User: The target is the ECF RNA polymerase sigma factor SigE, from Bacteria candidate phyla.
Target sequence: MEEKQLVKLAKGGDRRAFEALVSSCAKEIYNLALRLCGDRHKAQDIAQDAFVNAYKSIASFREDSPFSAWVRRIAVNAWKNTVRYEIRRFFTKHDSLDDNYESDDGEIKKQYASSDPPADKVLEDRQKNDSIYAVLALLNPDAREMIVLRDMEEKSYEEIAAMTGLNEGTVKSRIARAREAFKQKFIKMQGEKNES
Starting nanobody, numbered sequentially: QVQLVESGGGSVQAGGSLRLSCAASGSSFRIIVSGWYRQAPGKQRELVAAILSTGFILYADFVKGRFTISRDNAKNTVYLQMNSLKPEDTAVYYCKADLASPRSYRDIKDYWGQGTQVTVSS

Predicted complex (target, then binder):
Amino acid sequence: MEEKQLVKLAKGGDRRAFEALVSSCAKEIYNLALRLCGDRHKAQDIAQDAFVNAYKSIASFREDSPFSAWVRRIAVNAWKNTVRYEIRRFFTKHDSLDDNYESDDGEIKKQYASSDPPADKVLEDRQKNDSIYAVLALLNPDAREMIVLRDMEEKSYEEIAAMTGLNEGTVKSRIARAREAFKQKFIKMQGEKNES
Amino acid sequence: QVQLVESGGGSVQAGGSLRLSCAASGSSFRIIVSGWYRQAPGKQRELVAAILSTGFILYADFVKGRFTISRDNAKNTVYLQMNSLKPEDTAVYYCKADLASPRSYRDIKDYWGQGTQVTVSS
């Protein structure tokens, strides 16, 4: 059954049509969440939240993009909201990190190594380099989003603009800044690994 | 009952290193955020570093690359490697963790350790 027909049925309240839409992109959304979070359990939570929100919002889906692209936007927003919530909950008053935090190099690699793999799935086999994920964990959320979408998901600037609601010029400049931030963190981490 | 137990504090000369550990013990929970605060005499408690469930690591500005936070989820332990220590780093260091029940990540309670003294002499 074609995606357009499934969307029409889902907007009319057909839960089986919506479940078919979810099945068609569930691995893609989970992989995006995993690249954003770096933790399998949190990625499952984010992906689940994204589909719950998509179900609630399907009537507002404009269908000017594929269903999976629309859900990706929802997943990124859910992830960003979770990051903000965790920061607000953990920090006490007068912490200097509220609006200007910056992550430094650390043993983030242990976070990736301690994540439980899916049972018989091979999504974990497609993650490339633990050093890349370690650097991603040090980037602010907006920079990490840009690196993940552009350099790992290989979305075009136009696709990213549509997903984020930014104009293409802003997307280009944010990607350039995110790549520079990534490069600086990566170089710093590689220098620390090569210490004697 | 959930308890956070810090270890690894002590006295060191300026320029030296210490590694703090904080082990979370108790029944089932999920670690949502964990990290370190410090409090010097006469000062308010301040954030040093935190690890979020979303994979982010945050450091206070004064850390300036000298400290490294890490976590071993299998052991429910968070670490703070402190290098290039300065007399200004002298404080009681407190582990903090936001823990959720396995059934609901929105049922979150925060826990504090008893604190461990770090003293850095000239």

Expert: All structures and binding changes here are computed, not measured, and reflect how a predictive model judges each variant's interface.

User: The first candidate is V33M, in CDR1. My colleague expects weaker binding than the reference, the best design so far. Is that the prediction?

Expert: No, predicted binding is comparable. Valine rests against the target's E86 and F90, while methionine keeps F90 and trades E86 for I87. The binder moves, and its R30 loses a salt bridge to the target's D45 as its Y105 reaches the target's K42. The starting design remains the reference.

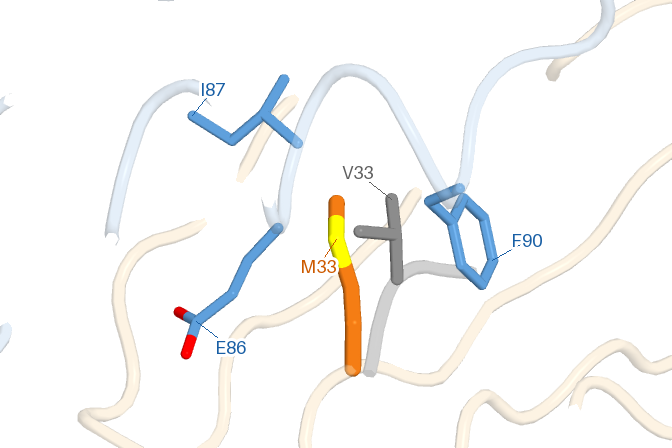
V33M beside the target's E86, I87 and F90, with the old side chain gray, the new one orange and target residues blue. Each close-up shows one of several predicted models, with close polar atoms joined by dashes; the description keeps to bonds found in a majority of the models.

User: Does G35F, also in CDR1, show enhanced predicted affinity?

Expert: No, it is comparable. Glycine only grazes the target's F90. Phenylalanine meets the target's I132 in a different binding arrangement, so the tie does not show that a ring fits the original one. The edit is dropped.

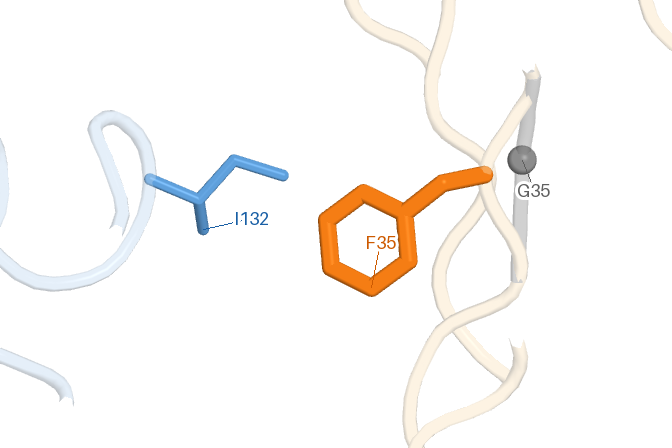
G35F near the target's I132, with the old binder overlaid on the new pose.

User: What does I108L, in CDR3, do to the modelled strength of the complex?

Expert: Nothing notable, so the reference stands. Isoleucine lies against the target's R89 and hydrogen-bonds to it through the backbone. Leucine keeps both interactions and, with some repositioning, adds the target's Y85. These similar hydrophobic side chains seem interchangeable here.

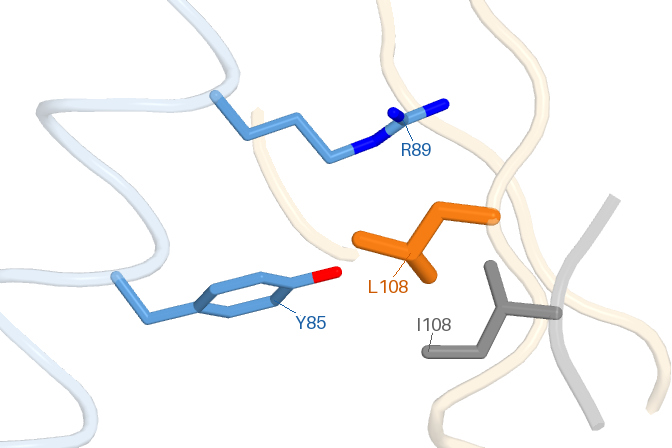
I108L with the target's Y85 and R89.

User: Is my colleague right that V33I is predicted to bind more poorly than the reference?

Expert: Yes, far more poorly, and it is discarded. Valine sits against the target's E86 and F90, but with isoleucine the model cannot place the binder reliably. Since the longer methionine is tolerated, size alone is no explanation. Extra bulk on a rigid, branched side chain may be the difficulty.

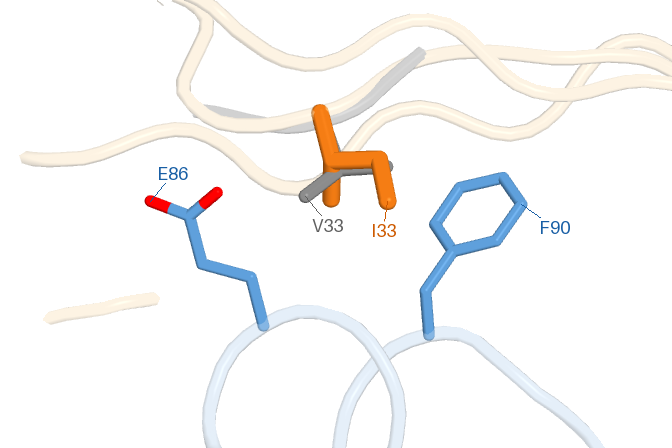
V33I overlaid on the earlier design's pose, with the target's E86 and F90.

User: Is computed affinity enhanced by I108Y?

Expert: No, it stays about level. Tyrosine keeps contact with the target's R89 and swaps the backbone hydrogen bond for bonds to its K42 and E86. As the binder adjusts, its N73 bonds to the target's D39, but its I32 leaves the target's E86. Gains and losses appear to cancel, and the reference is unchanged.

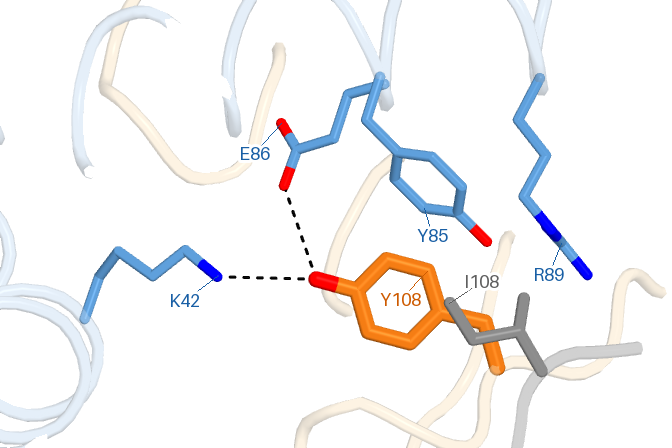
I108Y among the target's K42, Y85, E86 and R89.

User: How does G35A affect the predicted strength of the complex?

Expert: It weakens it and is not kept. Glycine brushes the target's F90, whereas alanine finds no lasting contact and the binder docks differently. Even a methyl group may disturb the original fit, although the contacts do not reveal how.

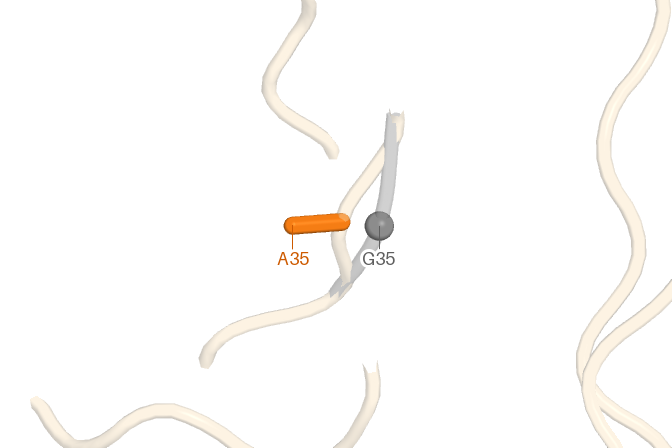
G35A with the old binder overlaid on the new pose, and no target residue near enough to draw.

User: My colleague thinks T54A, in CDR2, lowers predicted binding. Does it?

Expert: No, it is predicted to bind more strongly. Threonine leans on the target's W79 and V83. Alanine keeps V83 and forms backbone hydrogen bonds with W79 and E86. The binder's G55 also gains a backbone bond to the target's R144, and its I108 reaches the target's Y85. The smaller side chain probably lets the loop settle close enough for its main chain to bond. T54A becomes the reference.

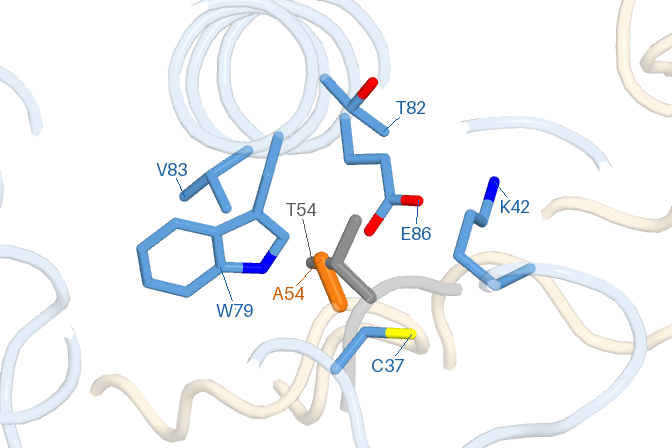
T54A with the target's C37, K42, W79, T82, V83 and E86.

User: Does adding L52F, in the same loop, enhance expected affinity?

Expert: No, it diminishes it. Leucine touches the target's V83, E86 and I87, and phenylalanine loses V83. The binder's S53 gives up its backbone bond to E86, and its R30 the salt bridge to the target's D45. A new salt bridge from the binder's D110 to the target's R89 apparently cannot compensate. The ring may be too bulky here, so leucine stays.

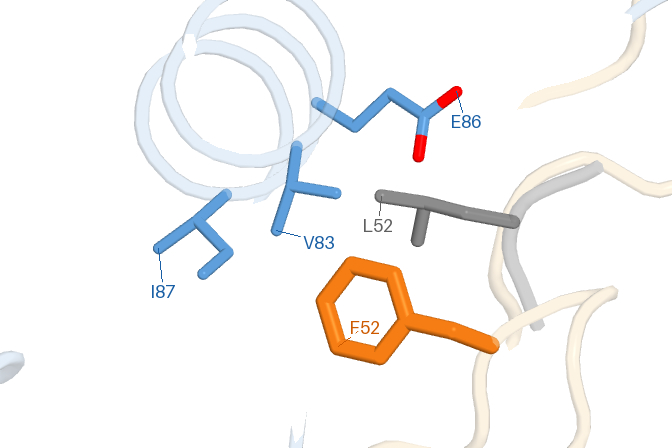
L52F against the target's V83, E86 and I87.

User: What does S53Y, next door, do to the complex in the model?

Expert: It weakens it greatly and is set aside. Serine hydrogen-bonds to the target's E86 through both backbone and side chain, while tyrosine yields no trustworthy binding arrangement. A small hydroxyl suits a close approach to a carboxylate, and one carried on a large ring probably cannot take its place.

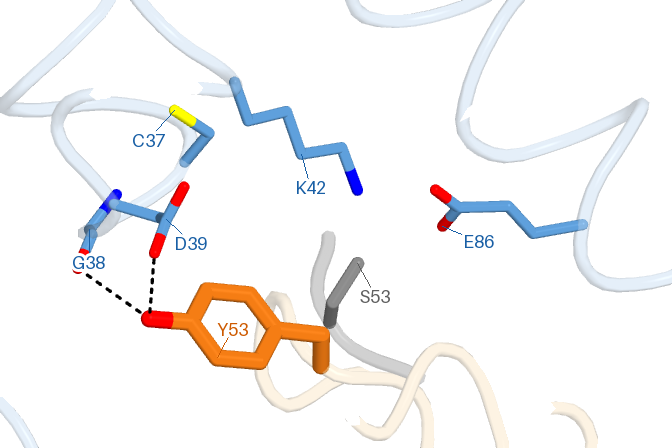
S53Y near the target's C37, G38, D39, K42 and E86.

User: Is it true, as my colleague suspects, that S34P in CDR1 has poorer predicted binding?

Expert: Yes, much poorer, so serine is retained. It makes only glancing contact with the target's F90, yet with proline no dependable complex emerges. Proline restricts the backbone and removes an amide hydrogen, so it may distort the strand that positions neighbouring interface residues.

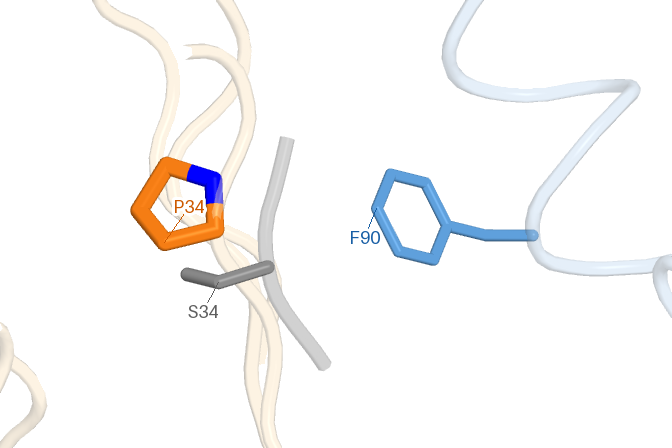
S34P beside the target's F90.

User: Does L58T, in CDR2, raise predicted affinity over the reference?

Expert: No, it lowers it sharply. Leucine nestles against the target's I87 and F91, and with threonine the binder's placement becomes uncertain. A shorter, more polar side chain likely covers this hydrophobic patch poorly. The reference keeps leucine.

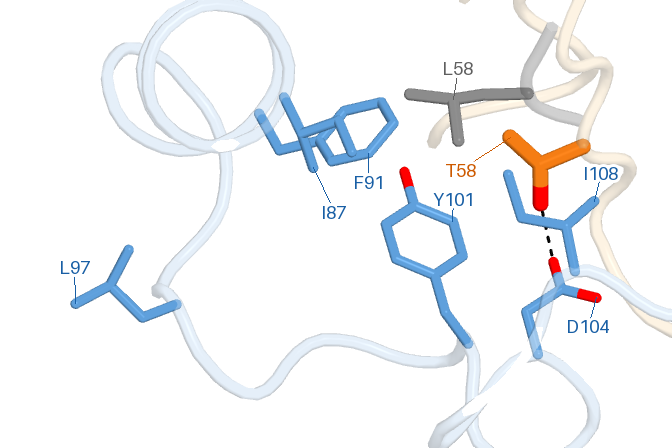
L58T with the target's I87, F91, L97, Y101, D104 and I108.

User: What is the computed effect of F56V, also in CDR2, on the strength of the complex?

Expert: It strengthens it. Phenylalanine contacts the target's I87, Y101, N140 and P141. Valine trades these for the target's V83, and in the adjusted complex the binder's S53 gains a hydrogen bond to the target's K42. Removing the ring may let the loop seat better, even though the side chain itself touches less. The reference is now T54A/F56V.

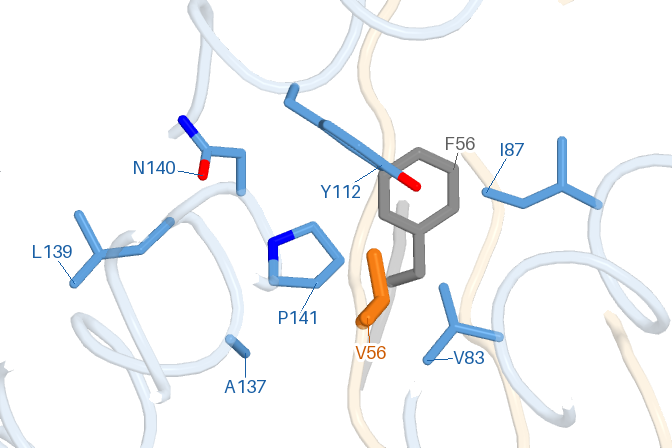
F56V with the target's V83, I87, Y112, A137, L139, N140 and P141.

User: My colleague expects Y105R, in CDR3, to bind more poorly than that reference. Does the model agree?

Expert: No, predicted binding is far stronger. Tyrosine contacts the target's D45 and D49 in the starting design, but has no stable partner in the current reference. With some movement of the binder, arginine lies along D45 and forms salt bridges with both aspartates. Its reach and positive charge suit this acidic stretch of helix, which likely explains the gain. T54A/F56V/Y105R becomes the reference.

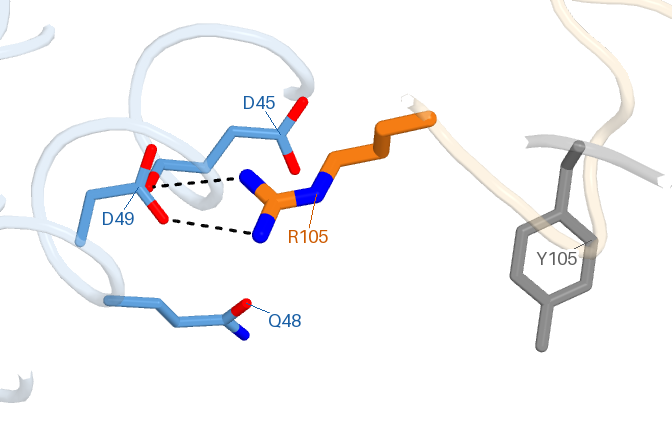
Y105R with the target's D45, Q48 and D49, the old binder overlaid on the new pose.

User: Does I108D bring enhanced affinity in the prediction?

Expert: No, affinity is diminished, and isoleucine stays. Aspartate preserves the contact and backbone bond with the target's R89, but forms no salt bridge there and loses the target's Y85. The binder's R105 also parts from the target's D45, and its Y37 loses a bond to the target's F90 backbone. Given that leucine and tyrosine are tolerated, this position seems to prefer a larger, uncharged side chain.

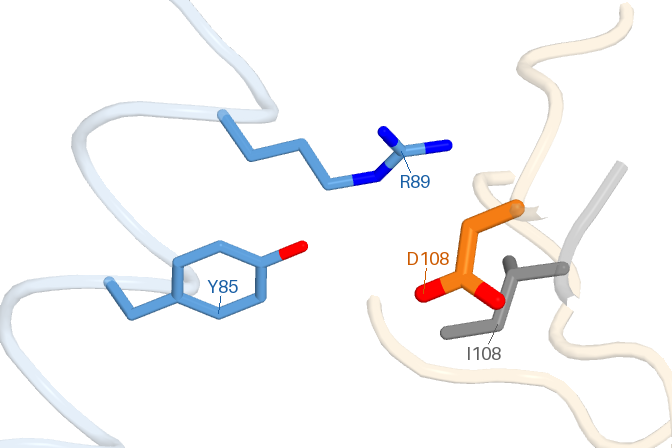
I108D beside the target's Y85 and R89.

User: What does V33K do to the modelled complex?

Expert: It weakens it severely and is not adopted. Lysine keeps valine's contact with the target's E86, but loses F90 and brings a positive charge near the target's R89. The binder's R30 and I32 also lose the target's D45 and E86, respectively. Repulsion and lost hydrophobic contact are plausible causes, since the similarly long but neutral methionine is tolerated.

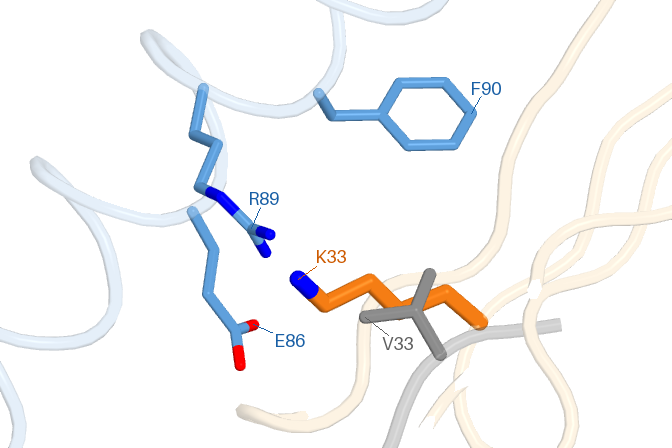
V33K with the target's E86, R89 and F90.

User: Is my colleague correct that G35T reduces predicted binding?

Expert: Yes, it is predicted to be weaker, and the reference holds. Threonine presses on the target's F90, which glycine hardly reaches, but the binder moves and its I32 and V33 both lose the target's E86. Alanine and phenylalanine also alter the docking, so glycine may be what best preserves this fit.

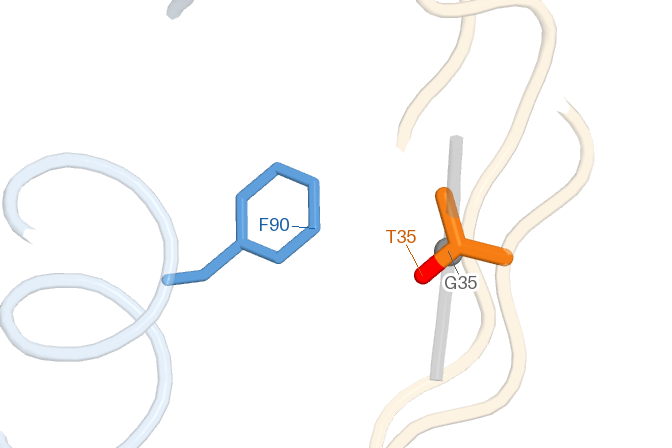
G35T against the target's F90.

User: Which design is best overall, and what does this target want from a binder?

Expert: The best is T54A/F56V/Y105R, with a confidently modelled interface and far stronger predicted binding than the start.
Its sequence: QVQLVESGGGSVQAGGSLRLSCAASGSSFRIIVSGWYRQAPGKQRELVAAILSAGVILYADFVKGRFTISRDNAKNTVYLQMNSLKPEDTAVYYCKADLASPRSRRDIKDYWGQGTQVTVSS

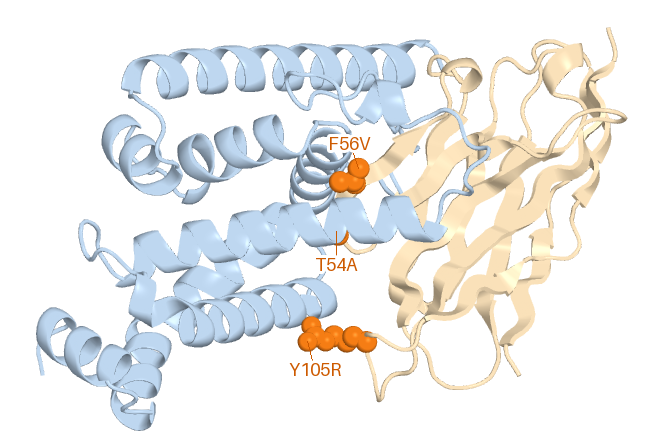
The final complex, with the target pale blue, the binder pale orange and side chains that differ from the start as orange spheres.

The predictions favor hydrophobic cover for the target's V83, I87, F90 and F91, supplied by the binder's V33, L52, V56 and L58, with framework help from Y37 and L47. In CDR2 they favor small residues: serine at 53 to bond with the target's K42 and E86, alanine at 54 to bring the backbone to its W79 and E86, and valine over phenylalanine at 56.

They also favor arginine at binder position 105, facing the target's D45 and D49. The target's R89 pairs with the binder's D98 and lies against position 108, where isoleucine, leucine or tyrosine serves. The binder's Y37 and K96 bond to the target's F90 backbone, although edits to Y37, K96 and D98 are untested.

In the binder, the predictions argue against rings at 52 or 53, threonine at 58, aspartate at 108, isoleucine or lysine at 33, proline at 34, and alanine or threonine in place of G35.